# Reading a Binding Site on a Sulfur Carrier Protein

Near the very end of the target's chain sits a methionine: long, flexible, greasy, and exposed to whatever comes near. What should a binder place against it, and against the aromatic, polar and charged residues around it?

The target is the molybdopterin synthase sulfur carrier subunit from Acetobacter peroxydans, possibly one domain of it. Proteins of this family carry sulfur on their C-terminal tail for building the molybdenum cofactor.

Target sequence: MTVTVLYFAALRERIGCESQMLDIPPEGLAVSDLLARLGAADAHTATALAEEPRLRVAVNHTLCAMHDLVRPGDEVAVFPPMTGG

The binder is a small helical protein of 94 residues.

Starting binder sequence: SSSFRRVDFRKVDFEGLDEDELSYYVYRLQDQYLSREDVREMKRRAEEAGLSSEAYFEVLVLLAMRAAREGATGPARIMNLYLEVLREYVRRNQ

Predicted complex (target, then binder):
Amino acid sequence: MTVTVLYFAALRERIGCESQMLDIPPEGLAVSDLLARLGAADAHTATALAEEPRLRVAVNHTLCAMHDLVRPGDEVAVFPPMTGG
Amino acid sequence: SSSFRRVDFRKVDFEGLDEDELSYYVYRLQDQYLSREDVREMKRRAEEAGLSSEAYFEVLVLLAMRAAREGATGPARIMNLYLEVLREYVRRNQ
């Protein structure tokens, strides 16, 4: 079962892709665990995410916290703060 | 190209959003309707006008609100709206 992950702005540039699919458990994952899986799958992605300490995540167009649940079929946007972070 | 999760900007209540929520919709509008070349041109024009990063963000929020109000979805119309908003912003903040 998958989610769609979208990257915006400087993250898109540093990671080198606009989107990817990620397999997740049927019961879902916390946002923090999802980010860890993205980094575990690709060291370049891990570095890019780690260099953005103030990352923002939106699930299905709603801002989410690190502990919020992501479920199969969700769209997960990962982006940096617009200003000064 | 799938429009599975496309945002209907007419339904967004921009006045109720915080800065992070506004950032999401600004990025989403650019991704949904504009090419990478369009976005580079917008940045270039803002730099020529001497806008700070904060001012550029404000212009992009005003653009999103204006595009939403008129239901603009074409890149040419959105770029024309950008030029109008940028010109008005510079005039007001001289």

The methionine is the target's M82, and the binder's S23, V26, Y27 and F57 all lean on it. Y27 also covers the target's F8, A9 and F79. Beside it, the binder's Y24 reaches A58, H61, A77 and F79, while D20, R28 and D31 form salt bridges with the target's R56, E75 and R12. Every structure and every verdict here is computed; nothing has been measured at the bench.

Each mutant below is compared with the template, the best design so far.

## Y27→A/D31→S/E54→P

What happens when a large aromatic shrinks to a methyl group? In the starting template, the binder's Y27 covers the target's F8, A9, F79 and M82. D31 lies against F8 and pairs with R12, and E54 only grazes T83. This mutant changes all three.

It scores far below the template, which stays as it is. A27 keeps only F8, S31 keeps F8 but loses the salt bridge, and P54 holds nothing steadily. The likeliest reason is the lost aromatic surface, though the three mutations are not separated.

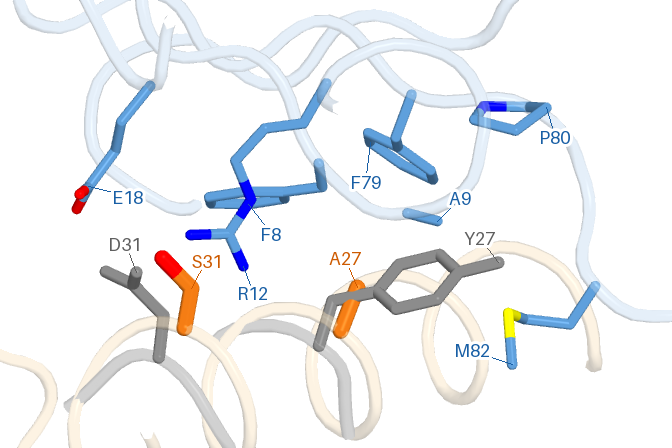
The mutations Y27→A and D31→S near the target's F8, A9, R12, E18, F79, P80 and M82, with the old side chains gray, the new ones orange and the target blue. Dashes in these pictures mark polar contacts in a single prediction; only those that persist from model to model count as bonds in the text.

## Y27→W/D31→Q

Suppose position 27 stays aromatic but grows, while D31 gives up its charge and keeps a polar end. Can the site take a tryptophan where Y27 touched F8, A9, F79 and M82, and a glutamine where D31 paired with R12?

The pair is predicted to be tolerated: computed binding is about level, and the template is kept. W27 still covers F8, A9 and F79, though not M82, and Q31 still rests on F8. The binder's Y25 also loses its hydrogen bond to the backbone of the target's H61. A broad aromatic at 27 probably preserves enough contact to offset these losses.

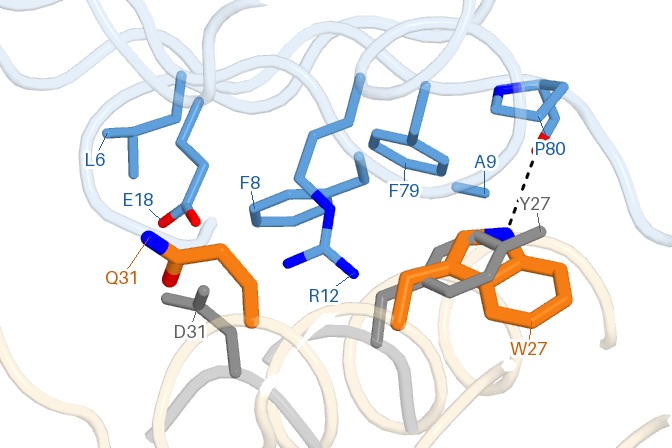
The mutations Y27→W and D31→Q beside the target's L6, F8, A9, R12, E18, F79 and P80.

## Y25→F/R36→F

How much is one hydroxyl worth at the edge of the site? In the template, Y25 uses its side chain to hydrogen-bond to the backbone of the target's H61. R36, on helix 2, makes only light contact with R12 and E18. Both become phenylalanine.

Computed binding neither rises nor falls appreciably, so neither mutation is carried forward. F25 just brushes H61, while F36 lies against R12. Perhaps the new contact makes up for the lost hydrogen bond, or perhaps neither matters much.

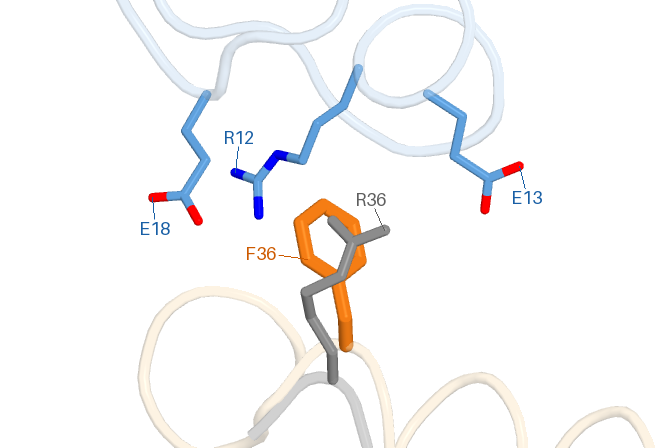
The mutation R36→F near the target's R12, E13 and E18.

## E21→F/Y27→T/F57→V

Can greasy bulk be moved around the interface? Here E21, which touches the target's L63, becomes phenylalanine. Y27 shrinks to threonine, and F57, a helix 3 residue resting on M82, shrinks to valine.

The mutant is predicted to impair binding severely, and the template stands. The model settles on no trustworthy arrangement, so there are no new contacts to read. Losing aromatic surface at 27 and 57 may be to blame, but the shares cannot be divided.

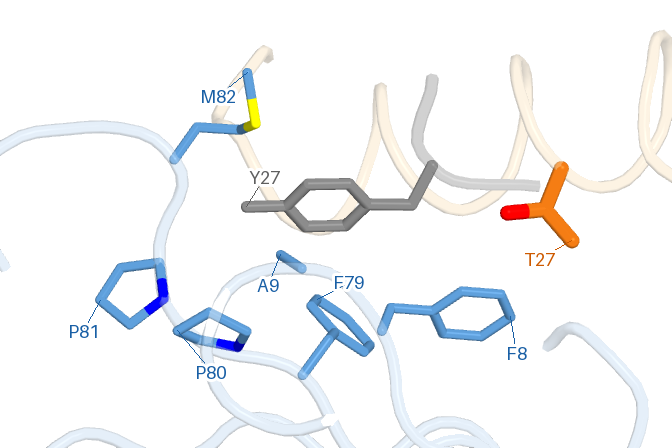
The mutation Y27→T laid onto the earlier design's pose, with the target's F8, A9, F79, P80, P81 and M82.

## D20→E/R36→W

If a salt bridge needs only a negative charge, does the length of the side chain matter? D20 pairs with the target's R56 and also touches L63; glutamate keeps the charge and adds a carbon. At the same time R36, which skims R12 and E18, becomes tryptophan.

The combination is computed to be unfavorable, by a clear but not extreme margin, and the template is unchanged. Yet E20 keeps both the salt bridge and L63, and W36 gains R12 and E13. Y25 loses its hydrogen bond to H61's backbone, but the same loss accompanies mutants that hold level. The contacts do not explain this result.

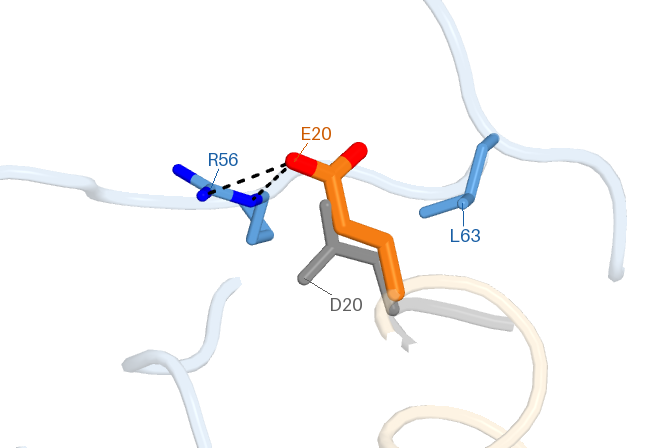
The mutation D20→E beside the target's R56 and L63.

## R5→Y/D20→S/S23→Q

What if three polar positions change together? R5, in the opening loop, hydrogen-bonds to the backbone of the target's G73 and lies along E75. D20 holds R56 and touches L63. S23 sits against M82. They become tyrosine, serine and glutamine.

Computed binding goes down sharply, and all three mutations are dropped. No reliable pose emerges, so new contacts cannot be described. Removing the charges that face E75 and R56 is a plausible cause, but S23→Q is a suspect too.

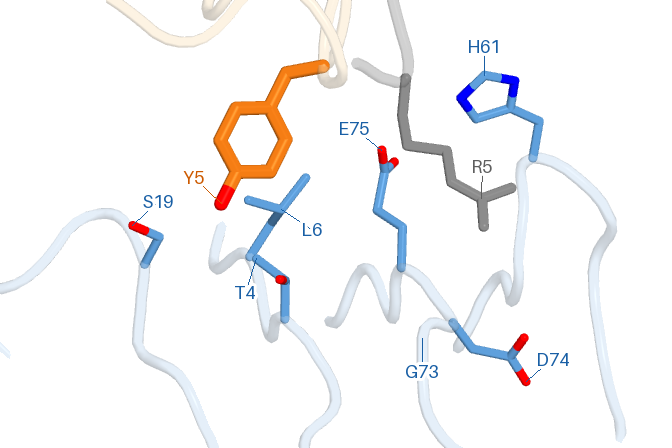
The mutation R5→Y among the target's T4, L6, S19, H61, G73, D74 and E75.

## V26→R/Y27→Q

Would a more polar surface suit the end of the target's chain? V26 presses on M82, and its neighbor Y27 covers F8, A9, F79 and M82. Arginine and glutamine replace them.

This is predicted to be highly damaging, and the template remains. Once more the model offers no dependable placement. A charged and a polar side chain probably make poor partners for such a greasy patch, although the pair does not show which one costs more.

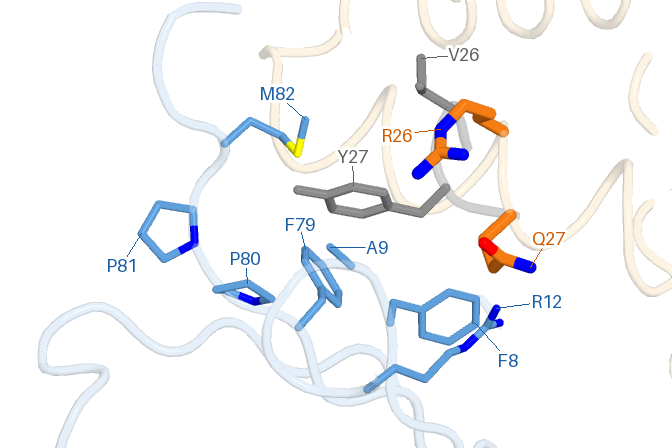
The mutations Y27→Q and V26→R near the target's F8, A9, R12, F79, P80, P81 and M82.

## V26→I/E58→R

Now keep position 26 greasy and make it slightly larger. V26 touches only M82. The second mutation, E58→R on helix 3, falls where the template has no steady contact with the target. Does so small a change register?

It is predicted to improve binding, so I26 and R58 join the template. I26 still rests on M82, R58 still touches nothing, and the binder's R28 now also lies against F8. The extra carbon at 26 may fill the space beside M82 better, but a contribution from R58 cannot be excluded.

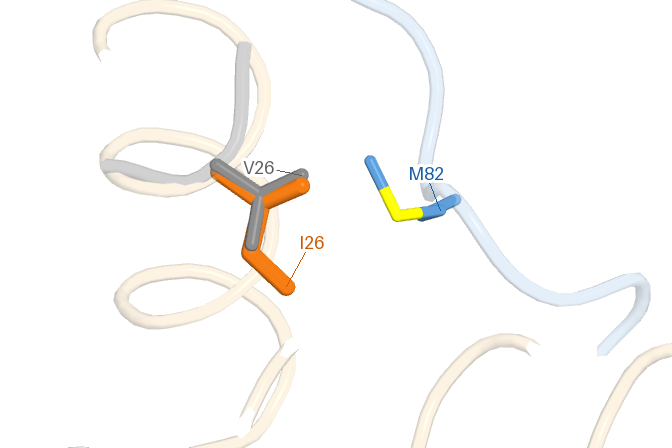
The mutation V26→I beside the target's M82.

## F4→Y/V7→N/Y27→A

In the new template, Y27 does more than before: besides F8, A9, F79 and M82 it touches P80 and hydrogen-bonds to that residue's backbone. In the loop, the binder's F4 lies on the target's T4, L6 and S19, while V7 skims H61. What follows when these become alanine, tyrosine and asparagine?

The mutant scores far below the template, which is kept. No pose can be trusted. Alanine's loss of both ring and hydroxyl at 27 is the natural suspect, but F4→Y and V7→N are not cleared by this test.

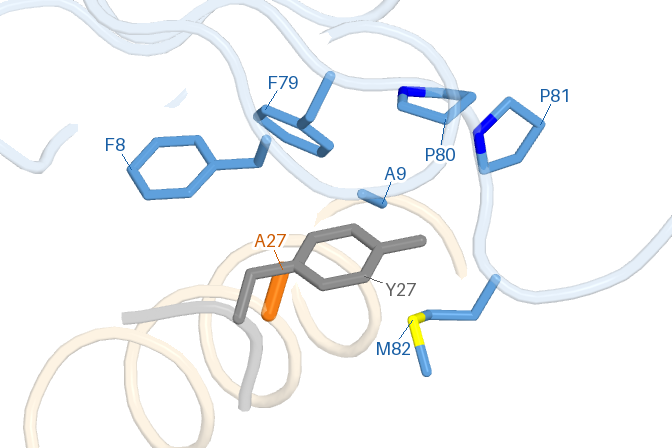
The mutation Y27→A near the target's F8, A9, F79, P80, P81 and M82.

## I26→V/Y27→F

Is it the ring of Y27 that counts, or also its hydroxyl? Phenylalanine removes only the hydroxyl, and with it the hydrogen bond to P80's backbone. Alongside, I26 goes back to valine, giving up a carbon near M82.

Computed binding falls heavily, and the template keeps both residues. F27 still covers F8, A9, F79 and M82, but V26 has no steady contact, and S23 loses its hydrogen bond to M82's backbone. The missing hydroxyl probably contributes, though the smaller residue at 26 shares the suspicion.

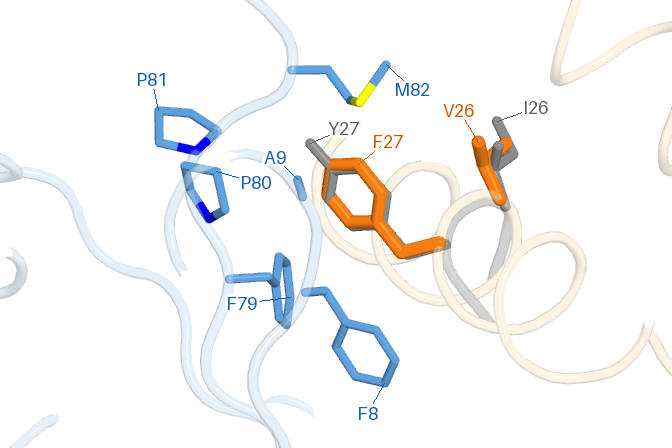
The mutations Y27→F and I26→V near the target's F8, A9, F79, P80, P81 and M82.

## F4→Y/E21→H

What does a hydroxyl do when it is added in the loop instead? F4, resting on the target's T4, L6 and S19, becomes tyrosine. On helix 1, E21, which touches L63, becomes histidine.

The mutant is computed to be favorable, and Y4 and H21 enter the template. H21 keeps L63 and gains a hydrogen bond to the backbone of H61, while Y4 shows no steady contact in this model. The new hydrogen bond is the likelier source of the gain, though the mutations come as a pair.

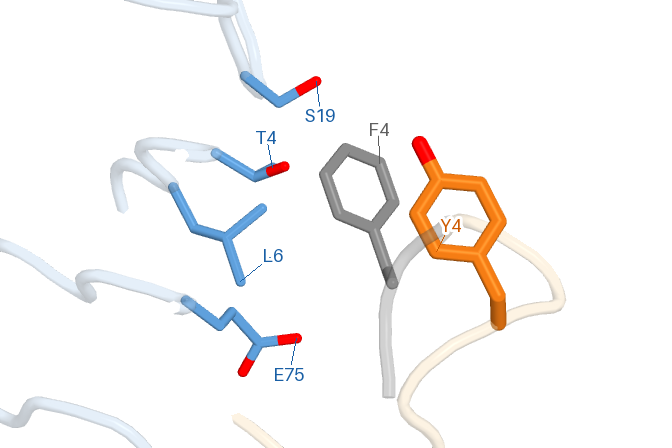
The mutation F4→Y near the target's T4, L6, S19 and E75.

## Y24→W/L60→V

Tryptophan is tolerated at 27 in the starting design; would it serve at 24? There, Y24 touches A58, H61, A77 and F79 and hydrogen-bonds to H61. L60, on helix 3, just meets M82 and is trimmed to valine.

The answer is a large predicted loss, and the template holds. W24 keeps H61, A77 and F79 but misses A58 and the hydrogen bond. H21 loses its own bond to H61's backbone, and V60 has no steady contact. Lost polar contact around H61 is a reasonable explanation, with L60→V not ruled out.

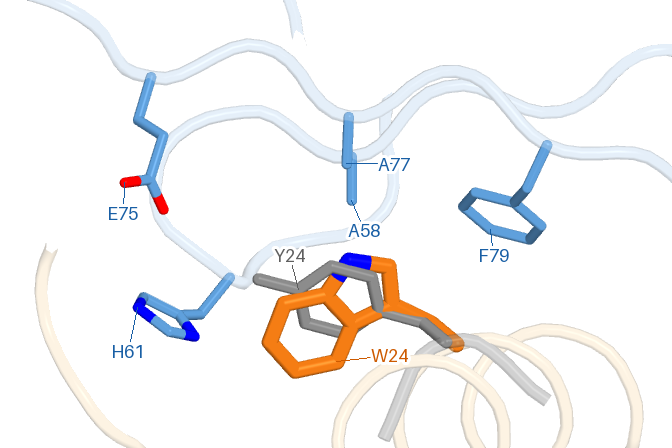
The mutation Y24→W beside the target's A58, H61, E75, A77 and F79.

## H21→T/Y27→M

Can methionine, greasy and flexible, stand in for an aromatic at 27? Y27 brings its ring to F8, A9, F79, P80 and M82 and its hydrogen bond to P80's backbone. H21, which bonds to H61's backbone and touches L63, becomes threonine in the same mutant.

This pair is predicted to be severely damaging, so neither mutation is kept. M27 holds only F8 and F79, and T21 merely grazes L63. S23's hydrogen bond to M82's backbone disappears as well. Greasiness without an aromatic ring seems insufficient at 27, though the loss of H21 may add to the damage.

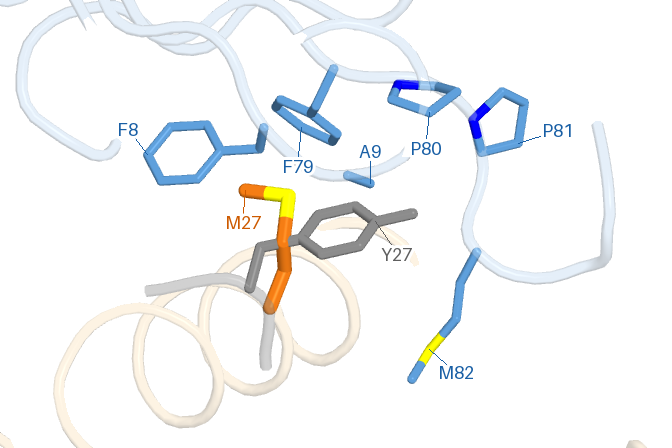
The mutation Y27→M near the target's F8, A9, F79, P80, P81 and M82.

## S1→Q/Y24→E/E54→T

What if position 24 carries a negative charge? Y24 sits on A58, H61, A77 and F79 with a hydrogen bond to H61. The other two residues contribute little: S1 glances off E18, and E54 off T83.

Computed binding drops steeply, and the template is untouched. The model finds no convincing pose. Putting a charge where an aromatic covered alanines and a phenylalanine is the probable cause, given how slight the other two contacts were.

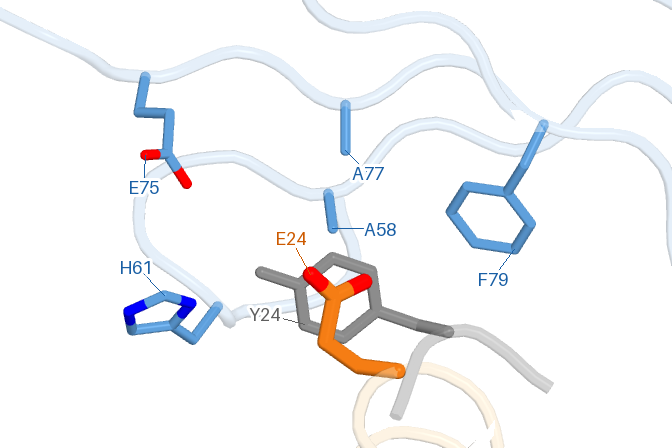
The mutation Y24→E laid onto the earlier design's pose, with the target's A58, H61, E75, A77 and F79.

## H21→F/Y25→F

Does position 21 want a ring, or a ring that can hydrogen-bond? H21 touches L63 and bonds to H61's backbone; phenylalanine can do only the first. Y25, which just reaches H61 in this template, becomes phenylalanine too.

The mutant is predicted to impair binding, plainly but not drastically, and H21 and Y25 stay. F21 actually spreads over H61, T62 and L63, and L60 gains M82. More greasy contact apparently does not repay the lost hydrogen bond, although Y25→F may contribute.

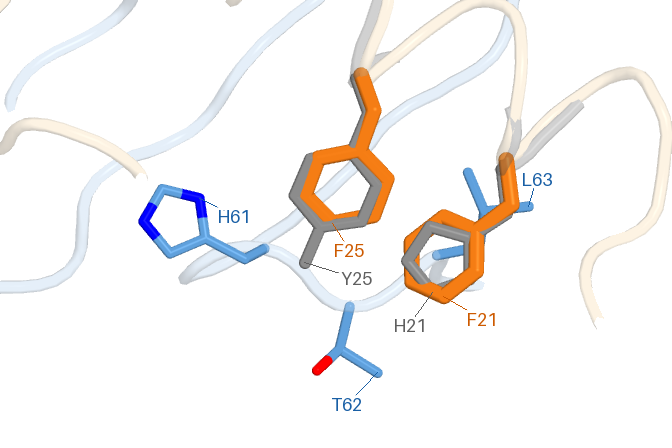
The mutations H21→F and Y25→F near the target's H61, T62 and L63.

## R5→T/V7→I/E48→R

Must R5 keep its charge? In the current template it forms a salt bridge with the target's E75. Threonine would give that up. V7, skimming H61, grows to isoleucine, and E48 on helix 2, which has no steady contact, becomes arginine.

The trio scores above the template and replaces it. T5 hydrogen-bonds to E75 through both its own backbone and its side chain, I7 now rests firmly on H61, and R48 touches nothing. Hydrogen bonds can evidently stand in for the salt bridge, and I7 adds greasy contact; how the gain divides among the three is unknown.

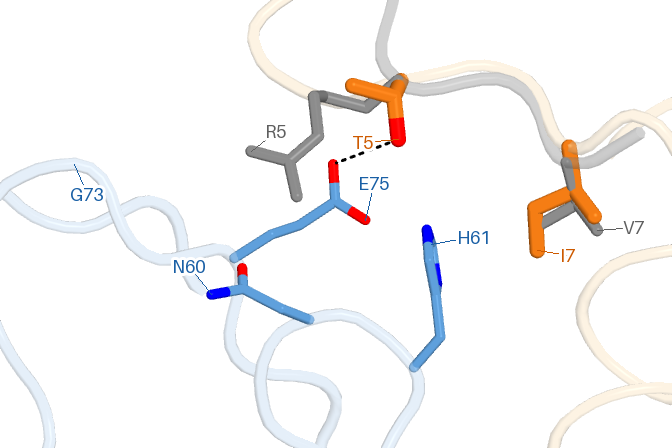
The mutations R5→T and V7→I near the target's N60, H61, G73 and E75.

## The design that leads

This last mutant is the overall best, and its computed binding is far above that of the starting design. It carries F4→Y, R5→T, V7→I, E21→H, V26→I, E48→R and E58→R. In its confident predicted interface, Y4 now rests on the target's L6, S19 and E75.

Best binder sequence: SSSYTRIDFRKVDFEGLDEDHLSYYIYRLQDQYLSREDVREMKRRAERAGLSSEAYFRVLVLLAMRAAREGATGPARIMNLYLEVLREYVRRNQ

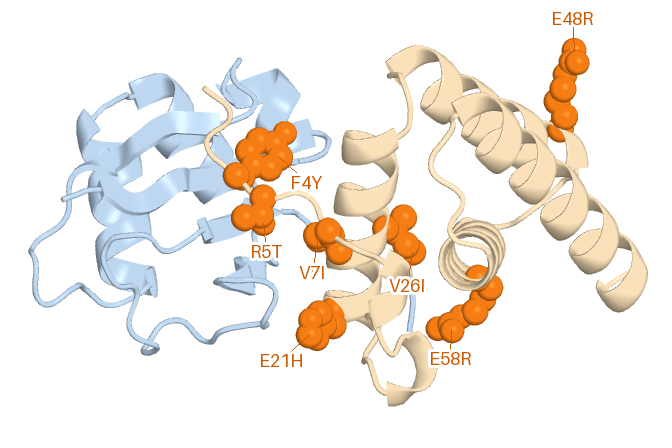
The whole final complex, with the target pale blue, the binder pale orange and the side chains that differ from the start shown as orange spheres.

## What this target wants from a binder

The predictions favor a first helix that does most of the work. Position 27 faces F8, A9, F79, P80 and M82 and wants a broad aromatic, best as tyrosine. Tryptophan is tolerated in the starting design, while every mutant with alanine, threonine, glutamine, methionine or phenylalanine there does much worse, always with other mutations present. Position 24 also favors tyrosine, which joins greasy contact to a hydrogen bond with H61; the mutants with tryptophan and glutamate both fail badly.

Position 26 suits a greasy side chain against M82, with isoleucine the best supported. Position 21 favors histidine, which can reach H61's backbone, over phenylalanine or threonine. At position 20, aspartate facing R56 is the safe choice, since the mutants with glutamate and serine both lose ground. The charge at 31 looks less essential, because glutamine there is tolerated alongside W27.

In the loop, threonine at 5 and isoleucine at 7 sit well against E75 and H61. What should be avoided is small, charged or merely polar residues in the greasy patch around F8, F79 and M82. Most mutations were tested in company, so these are preferences to test, not settled rules.